The target is cell division protein ZapA from Jeotgalicoccus.

Target sequence: MGERKTRIAVKIYNEYYTLVGTDSEEHLRKVAEEVDSNITAIASNSPGLDTTRKAVLTACNIMDDYIKLKEKYEALEKEHSALKKGN

Starting nanobody, numbered sequentially along the chain: ELQLVESGGGLVQAGGSLTVSCAASGFFLGLRPTHWSRQAPGKERELVATIDYDGNINYADTVKGRFTISRDNAKNTLYLQMNSLKPEDTAMYYCARKLNIVPGGYYWGQGTQVTVSG

Predicted starting complex, target first:
């Protein structure tokens, strides 16, 4: 049997895309909304760039947040493990 | 969706106090430098107070000793406590989040008006 797939049309930075995945429609729409918000912020600060470069900068800024969150998550997991052993 | 929503502005008498706040959604405030800036009518926007990733704080000389910036990461909210307010503090107050990978780039809120009379 094949896996369940969700397919939705979303609008990101005034262009339509089809997202396909195994997550809920609600989750895929949230992903699209977050990307749209991020590229809109980049565009406001980079009026001379074409859309491809704006998209790359957007990915860089999202990845910057992701790396920092991953570091904080790893620190929190280490702290949680220590609490389970120590008290 | 990325949002910065300032609130708490209003009319206050000179010598009074006021706290403005900035609620963030779509990102976590503690991951990048954030700040308060203000813009008085007919003037350029000026930096008021900053707080960075490590929690280091800086103030403009014109507000040092009177204003306190703080960040509540659990509530994803930035605060500016303003004491000993003067008429020259009258301005639209904006919170902002740095776009680290766009030099000189910031994402701004819509602002909250603070008016100091007397």
């Amino acid at each position: 049997m094949g896996e369940r797939k969700t397919r939705i049309a979303v609008k990101i930075y005034n262009e339509y895309y089809t997202l396909v995945g195994t997550d809920s429609e609600e989750h895929l729409r949230k992903v699209a909304e977050e990307v749209d918000s991020n590229i809109t912020a980049i565009a406001s600060n980079s009026p001379g760039l074409d859309t491809t470069r704006k998209a790359v900068l957007t990915a860089c800024n999202i990845m910057d947040d992701y790396i920092k969150l991953k570091e904080k998550y790893e620190a929190l997991e280490k702290e949680h493990s220590a609490l389970k052993k120590g008290n | 969706e990325l949002q910065l929503v300032e609130s708490g502005g209003g009319l206050v008498q000179a010598g009074g106090s006021l706290t403005v706040s900035c609620a963030a959604s779509g990102f976590f405030l503690g991951l990048r430098p954030t700040h308060w800036s203000r813009q008085a009518p007919g003037k350029e926007r000026e930096l008021v107070a900053t707080i960075d990733y490590d929690g280091n704080i800086n103030y403009a000389d014109t507000v040092k000793g009177r204003f306190t910036i703080s960040r509540d990461n659990a509530k994803n909210t930035l605060y500016l406590q303003m004491n000993s307010l003067k008429p020259e503090d009258t301005a639209m107050y904006y919170c902002a989040r740095k776009l680290n990978i766009v030099p000189g780039g910031y994402y701004w809120g819509q602002g909250t008006q603070v008016t100091v009379s007397g």

All structures and outcomes here are computed rather than measured, so each ranking reflects how favorably a variant's interface is predicted.

## Variant 1: F27L

F27L replaces an aromatic ring in the binder's CDR1 loop with a smaller, branched side chain. The starting design, which is the first reference, cannot be placed reliably on ZapA, so Phe27 has no assignable contacts. The variant ranks about level with it and is not kept. Its placement is also uncertain, leaving no structural explanation.

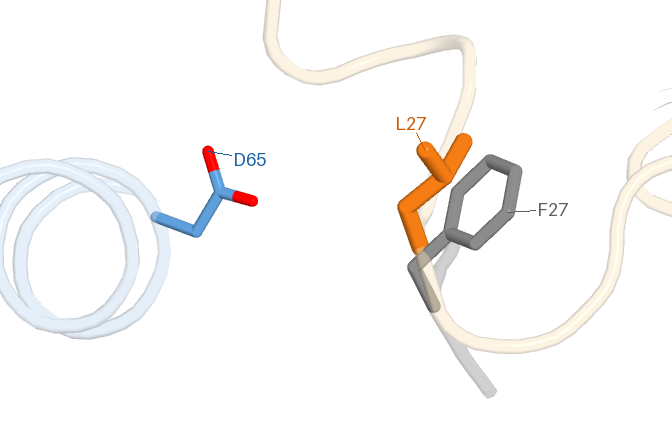
F27L near target Asp65, with the old side chain in gray, the new one in orange and the target in blue. Each close-up shows one of several predicted models, with close polar atoms joined by dashes; the text follows the consensus of the predictions, so the two can differ.

## Variant 2: L31N

Also in CDR1, L31N exchanges a hydrophobic side chain, whose partners are unknown in the reference, for a polar amide of similar size. This variant scores below the reference and is dropped. There is still no dependable pose to inspect, so a preference for hydrophobic character here is only a tentative inference.

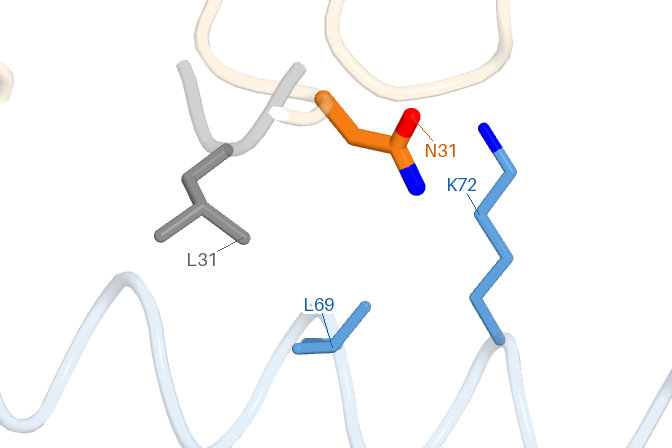
L31N with target Leu69 and Lys72, the old binder laid onto the new pose.

## Variant 3: V102I

V102I adds one carbon to a branched side chain in CDR3, where the contacts of Val102 are likewise undefined. The variant ranks better and becomes the reference.

The binder now has an interpretable pose, with Ile102 resting against Ile42 on a target helix. Isoleucine keeps valine's branching near the backbone but reaches farther, which probably helps the hydrophobic surfaces meet.

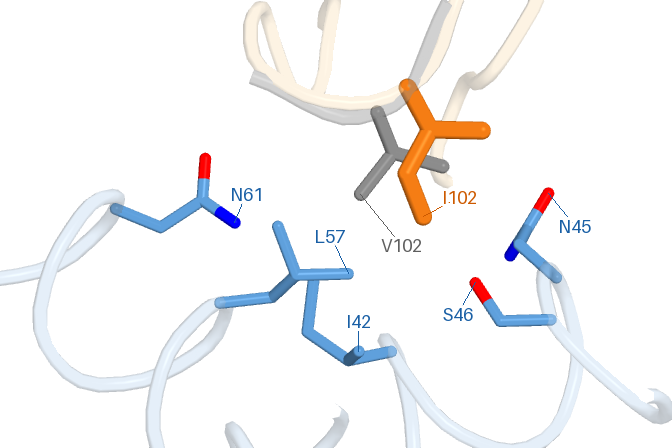
V102I among target Ile42, Asn45, Ser46, Leu57 and Asn61.

## Variant 4: G30D and I101F

G30D puts an acid in CDR1, where Gly30 makes no consistent contact. I101F puts a ring in CDR3, where Ile101 lies against target Cys60. The pair scores above the reference, and both mutations are carried forward.

Asp30 forms a salt bridge with target Lys72, while Phe101 spreads across target Cys60, Asn61 and Asp64. Backbone hydrogen bonds appear from binder Glu1 to target Glu34 and from binder Tyr106 to target Asn45. Binder Arg32 is no longer close to the like charge of target Lys68, and binder Tyr53 leaves target Lys72. Charge pairing and broader packing could each help, but their effects cannot be separated.

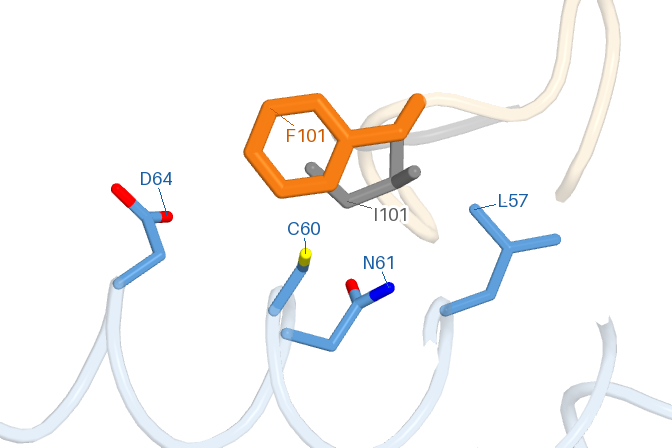
I101F beside target Leu57, Cys60, Asn61 and Asp64.

## Variant 5: Y53R and N100T

Y53R changes a CDR2 tyrosine that leans on target Lys68. N100T changes a CDR3 asparagine that hydrogen-bonds to target Asp64 and, through its backbone, to target Asn61. Together they rank better, giving a new reference.

Arg53 stays against Lys68 and adds a salt bridge to target Glu71. Thr100 preserves the hydrogen bonds and also packs against Asp64, although binder Phe101 draws away from Asn61 and Asp64. Either mutation may be responsible, since each adds an interaction while retaining those of the old residue.

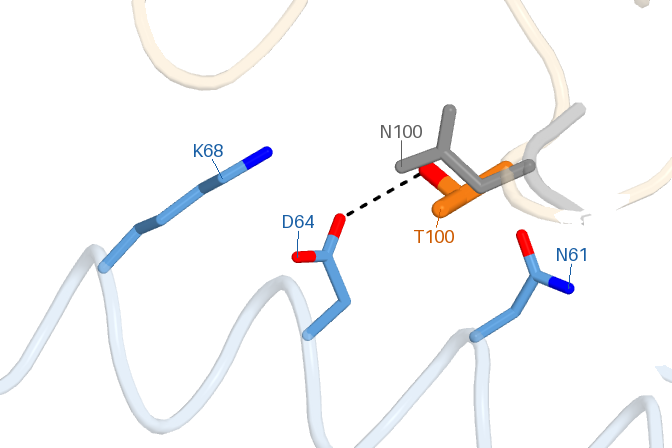
N100T with target Asn61, Asp64 and Lys68.

## Variant 6: R32Y and R53E

R32Y removes a CDR1 arginine that hydrogen-bonds to target Asn61 and forms salt bridges with target Asp64 and Asp65, while sitting near the positive Lys68. R53E reverses the charge facing target Glu71. The variant ranks far worse and is discarded.

Tyr32 hydrogen-bonds to Asp65 and touches Lys68, but a neutral ring cannot form salt bridges. Glu53 has no stable partner, and binder Leu2 loses its hold on target Ser37 and Asn38. Stripping positive charge from opposite an acidic stretch of helix is a likely cause, though neither mutation can be blamed alone.

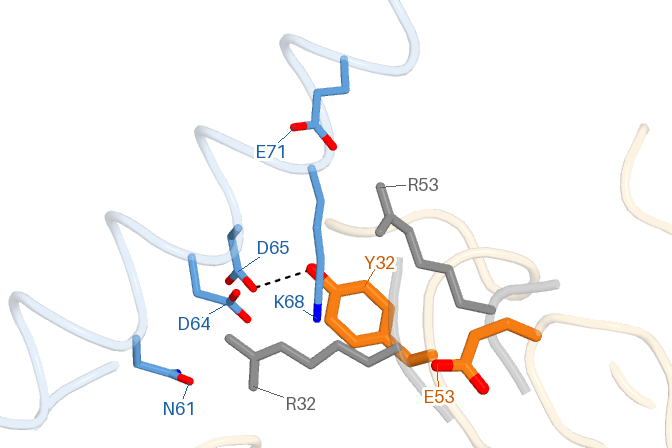
R32Y and R53E with target Asn61, Asp64, Asp65, Lys68 and Glu71.

## Variant 7: G105Y

G105Y places a large ring in CDR3, where Gly105 only grazes target Asn45. It scores below the reference, so glycine stays.

Tyr105 hardly engages Asn45 either. Binder Leu99 and Tyr106 gain packing around target Ala41, but the backbone hydrogen bonds of binder Glu1, Leu2 and Tyr106 disappear. Glycine allows backbone shapes that other residues resist, so replacing it may alter the loop and shift how the binder sits.

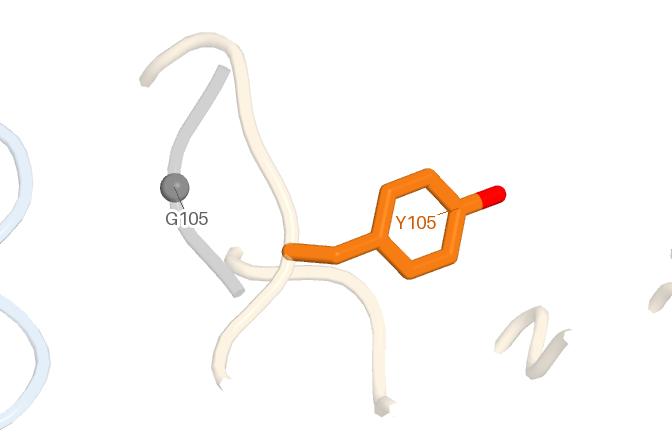
G105Y with the old binder laid onto the new pose and no target residue near enough to draw.

## Variant 8: L31E

In the reference, binder Leu31 nestles among target Asp65, Lys68 and Leu69, with a backbone hydrogen bond to Lys68. L31E makes this position acidic. The result ranks worse, and leucine is retained.

Glu31 keeps the Lys68 contacts and gains a salt bridge to target Lys72, but it loses Leu69 and brings negative charge close to Asp65. The new bridge apparently does not repay those costs. Together with L31N, this suggests that the site prefers a hydrophobic side chain.

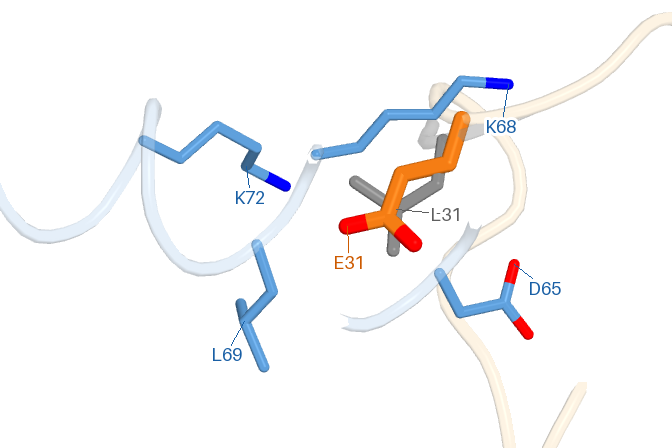
L31E among target Asp65, Lys68, Leu69 and Lys72.

## Variant 9: G105L and Y107V

Within CDR3, G105L enlarges the glycine that brushes target Asn45, and Y107V shrinks the tyrosine resting on target Ala41. The combination scores below the reference and is set aside.

Leu105 packs against Asn45, but binder Ile102 loses its own contact there, and Val107 scarcely reaches Ala41. As with G105Y, the backbone hydrogen bond from binder Glu1 to target Glu34 is lost. Bulk at position 105 may again be disruptive, although the smaller residue at 107 could also contribute.

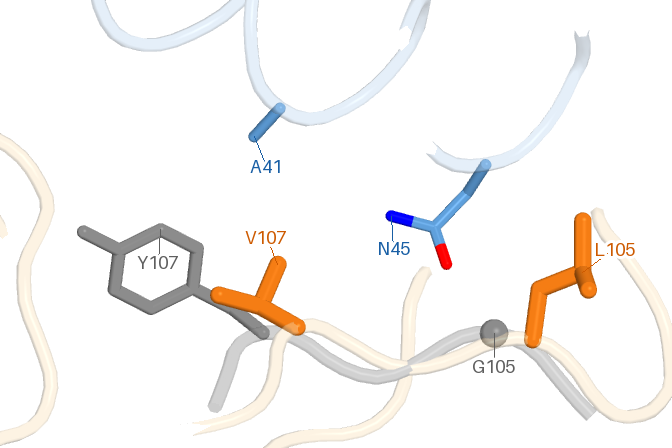
G105L and Y107V with target Ala41 and Asn45.

## Variant 10: R53F and F101L

R53F replaces the arginine that touches target Lys68 and pairs with Glu71, while F101L replaces the ring lying on target Cys60. This variant ranks worse, leaving the reference unchanged.

Phe53 maintains packing against Lys68 without the salt bridge, and Leu101 contacts target Leu57 as well as Cys60. The cost could come from the missing charge, the smaller surface at position 101, or both. The contacts do not settle which.

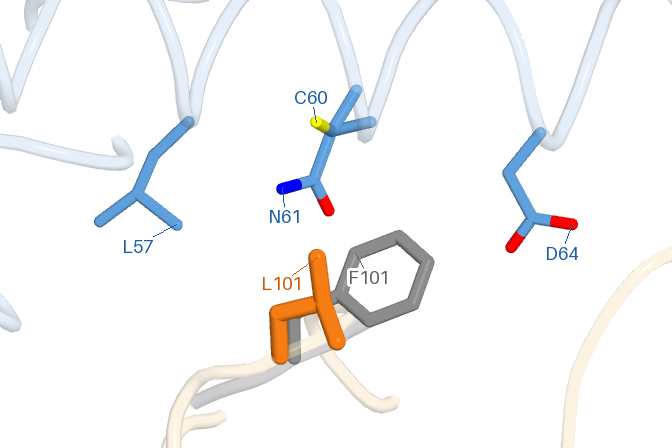
F101L beside target Leu57, Cys60, Asn61 and Asp64.

## Variant 11: R32T

R32T puts a short, neutral side chain in place of the arginine that engages target Asn61, Asp64 and Asp65. It scores below the reference and is not adopted.

Thr32 only skims target Asp65 and Lys68. Binder Phe101 regains contact with Asn61 and Asp64, but this seems insufficient here to replace the arginine's hydrogen bonds and salt bridges. As a lone mutation, it gives more direct evidence for the value of Arg32 than variant 6 does.

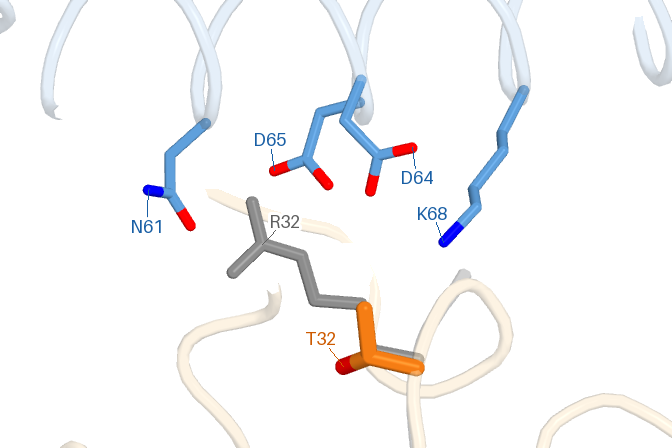
R32T with target Asn61, Asp64, Asp65 and Lys68.

## Variant 12: R32V and T100S

R32V removes the same arginine from target Asn61, Asp64 and Asp65, and T100S trims a methyl group from the threonine touching Asn61 and Asp64. The pair ranks about the same as the reference, which stays in place.

Val32 makes only glancing contact with Asp65. Ser100 keeps the hydrogen bonds but not the packing, and binder Phe101 again settles against Asn61 and Asp64. These contacts do not explain why the pair fares differently from R32T. Serine may compensate, or valine may suit the loop better than threonine; either way, Arg32 is not indispensable in every setting.

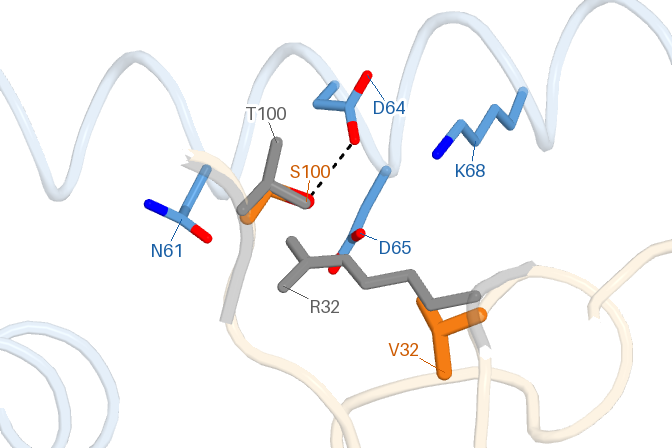
R32V and T100S with target Asn61, Asp64, Asp65 and Lys68.

## Variant 13: L29V

L29V shortens a CDR1 leucine that has no lasting contact with ZapA. The ranking is essentially unchanged, and the mutation is not kept. Val29 also finds no partner, which is consistent with a position that contributes little directly to the interface.

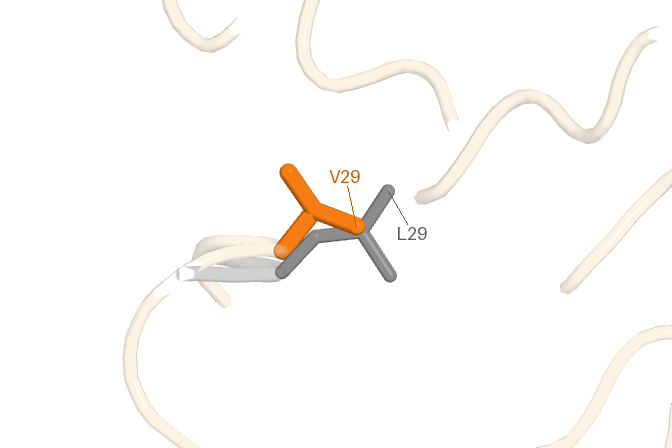
L29V, with no target residue close enough to show.

## Variant 14: G26R and D30Q

G26R adds a long, positive side chain to CDR1, where Gly26 lightly touches target Glu34. D30Q neutralizes the acid paired with target Lys72. The variant scores far below the reference and is dropped.

Arg26 forms salt bridges with target Glu33 and Glu34, while Gln30 merely rests against Lys72. Binder Glu1 and Leu2 lose their backbone hydrogen bonds to target Glu34 and Ser37. The arginine may displace the binder's N-terminus, and the lost Lys72 bridge may add to the cost. New salt bridges have to be weighed against what disappears around them.

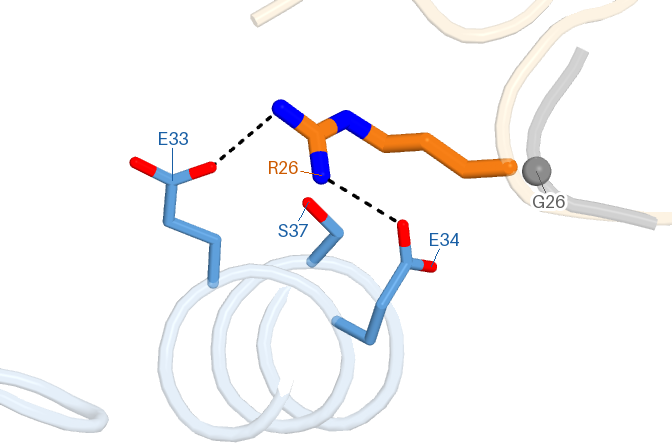
G26R near target Glu33, Glu34 and Ser37.

## Variant 15: T100Q

Binder Thr100 hydrogen-bonds to and packs against target Asp64, and its backbone bonds to target Asn61. T100Q substitutes a longer, flexible amide. The variant ranks better and takes over as the reference.

Gln100 retains the backbone bond and the packing but gives up the hydrogen bond to Asp64. Binder Leu99 now meets target Ala41, and binder Phe101 returns to Asn61 and Asp64. A better fit of the surrounding loop is plausible, but those contacts also appear in variants that rank worse, so they are an incomplete explanation.

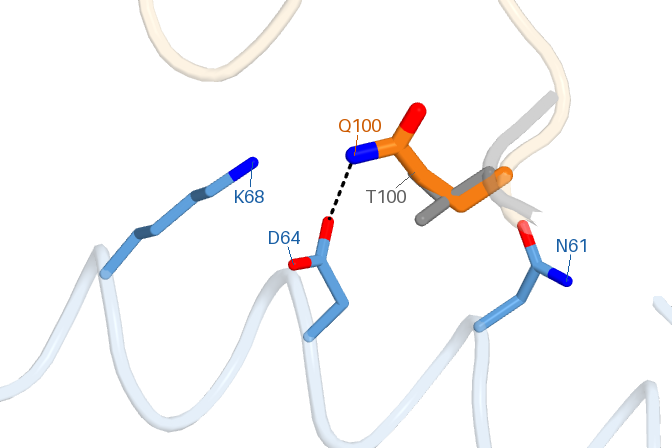
T100Q with target Asn61, Asp64 and Lys68.

## Variant 16: R97K

R97K preserves the positive charge of a CDR3 residue that forms a salt bridge with target Asp65. It ranks worse, so arginine remains.

Lys97 hardly reaches Asp65, and binder Arg32 also loses its salt bridge to target Asp64. Arginine is longer than lysine and ends in a broad, flat group of hydrogen-bond donors. That reach and geometry probably matter here in addition to charge.

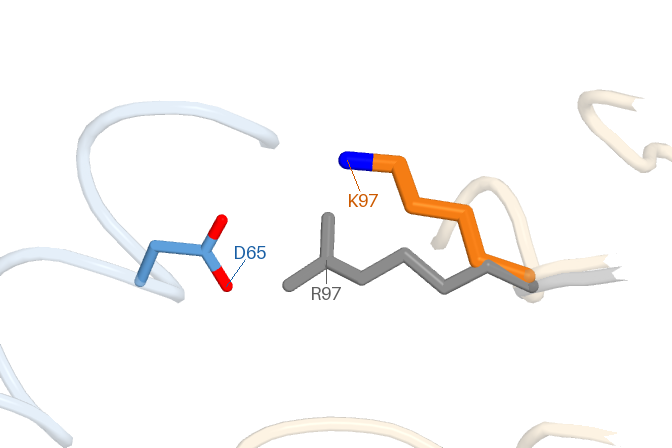
R97K facing target Asp65.

## Variant 17: R53K

R53K makes the same exchange in CDR2, where Arg53 pairs with target Glu71 and lies against the like-charged target Lys68. This variant scores about even with the reference and is not carried forward.

Lys53 loses the salt bridge and only brushes Lys68, while binder Gln100 slips off target Asp64. The Glu71 bridge may therefore be worth little, or its loss may be offset by reduced repulsion from Lys68.

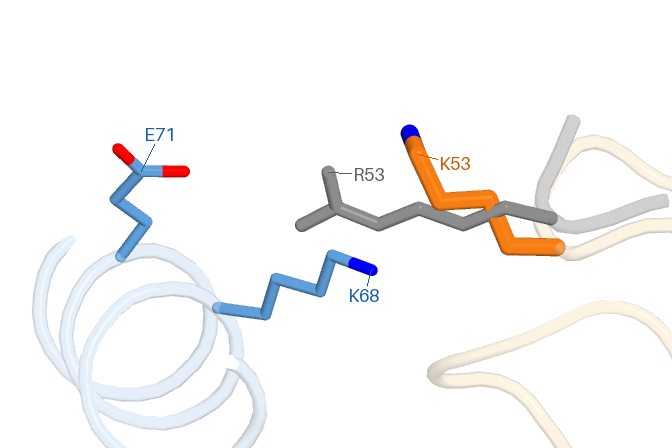
R53K with target Lys68 and Glu71.

## Variant 18: I102L

I102L moves the branch point of the side chain that sits against target Ile42, Asn45 and Leu57. The two designs rank alike, and the reference keeps isoleucine.

Leu102 holds Asn45 and Leu57 but loses Ile42, and binder Gln100 and Phe101 shed some packing. Taken with V102I, this suggests that hydrophobic size matters more here than exact shape or contact with Ile42 itself.

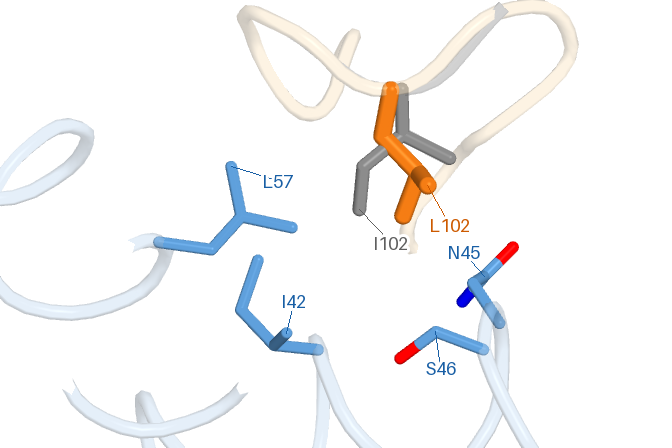
I102L among target Ile42, Asn45, Ser46 and Leu57.

## The resulting design

The best design is variant 15, which differs from the start by G30D, Y53R, N100Q, I101F and V102I. It ranks far better than the starting nanobody, and its interface is predicted with confidence.

Final sequence: ELQLVESGGGLVQAGGSLTVSCAASGFFLDLRPTHWSRQAPGKERELVATIDRDGNINYADTVKGRFTISRDNAKNTLYLQMNSLKPEDTAMYYCARKLQFIPGGYYWGQGTQVTVSG

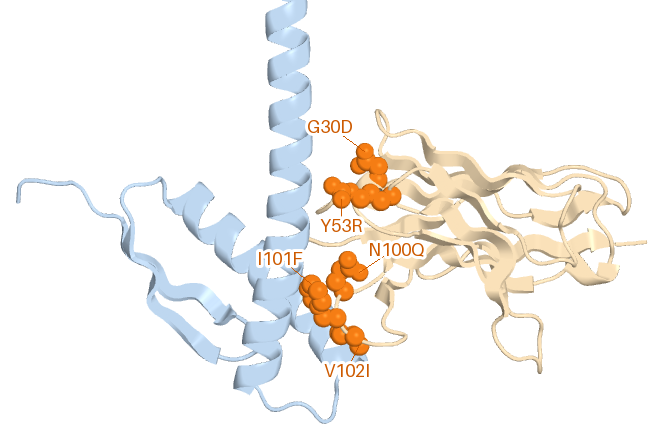
The whole final complex, with the target in pale blue, the binder in pale orange and side chains that differ from the start as orange spheres.

## What ZapA asks of a binder

The predictions favor a CDR3 that lays substantial hydrophobic side chains across ZapA's helical surface. Binder Phe101 covers the target from Leu57 to Asp64, isoleucine or leucine at 102 meets target Asn45 and Leu57, and binder Leu99 and Tyr107 rest on target Ala41. Glutamine is preferred at position 100, where the backbone bond to target Asn61 persists with every residue tried.

Along the charged part of the helix, the favored arrangement has binder Arg97 facing target Asp65, binder Arg32 facing target Asp64 and Asp65, and binder Asp30 facing target Lys72. The case for Arg32 depends on context, and Asp30, like Phe101, is only tested alongside other mutations. Position 53 accepts arginine or lysine. Hydrophobic packing also has a place here, with binder Phe28 and Leu31 against target Leu69.

The predictions disfavor a polar or acidic residue at binder position 31, lysine at 97, bulk at 105, and removing the positive charges at 32 and 53 together. They also argue for leaving the binder's N-terminus undisturbed against target Glu34 and Ser37, since every variant that loses a backbone hydrogen bond there ranks worse, whatever it gains elsewhere.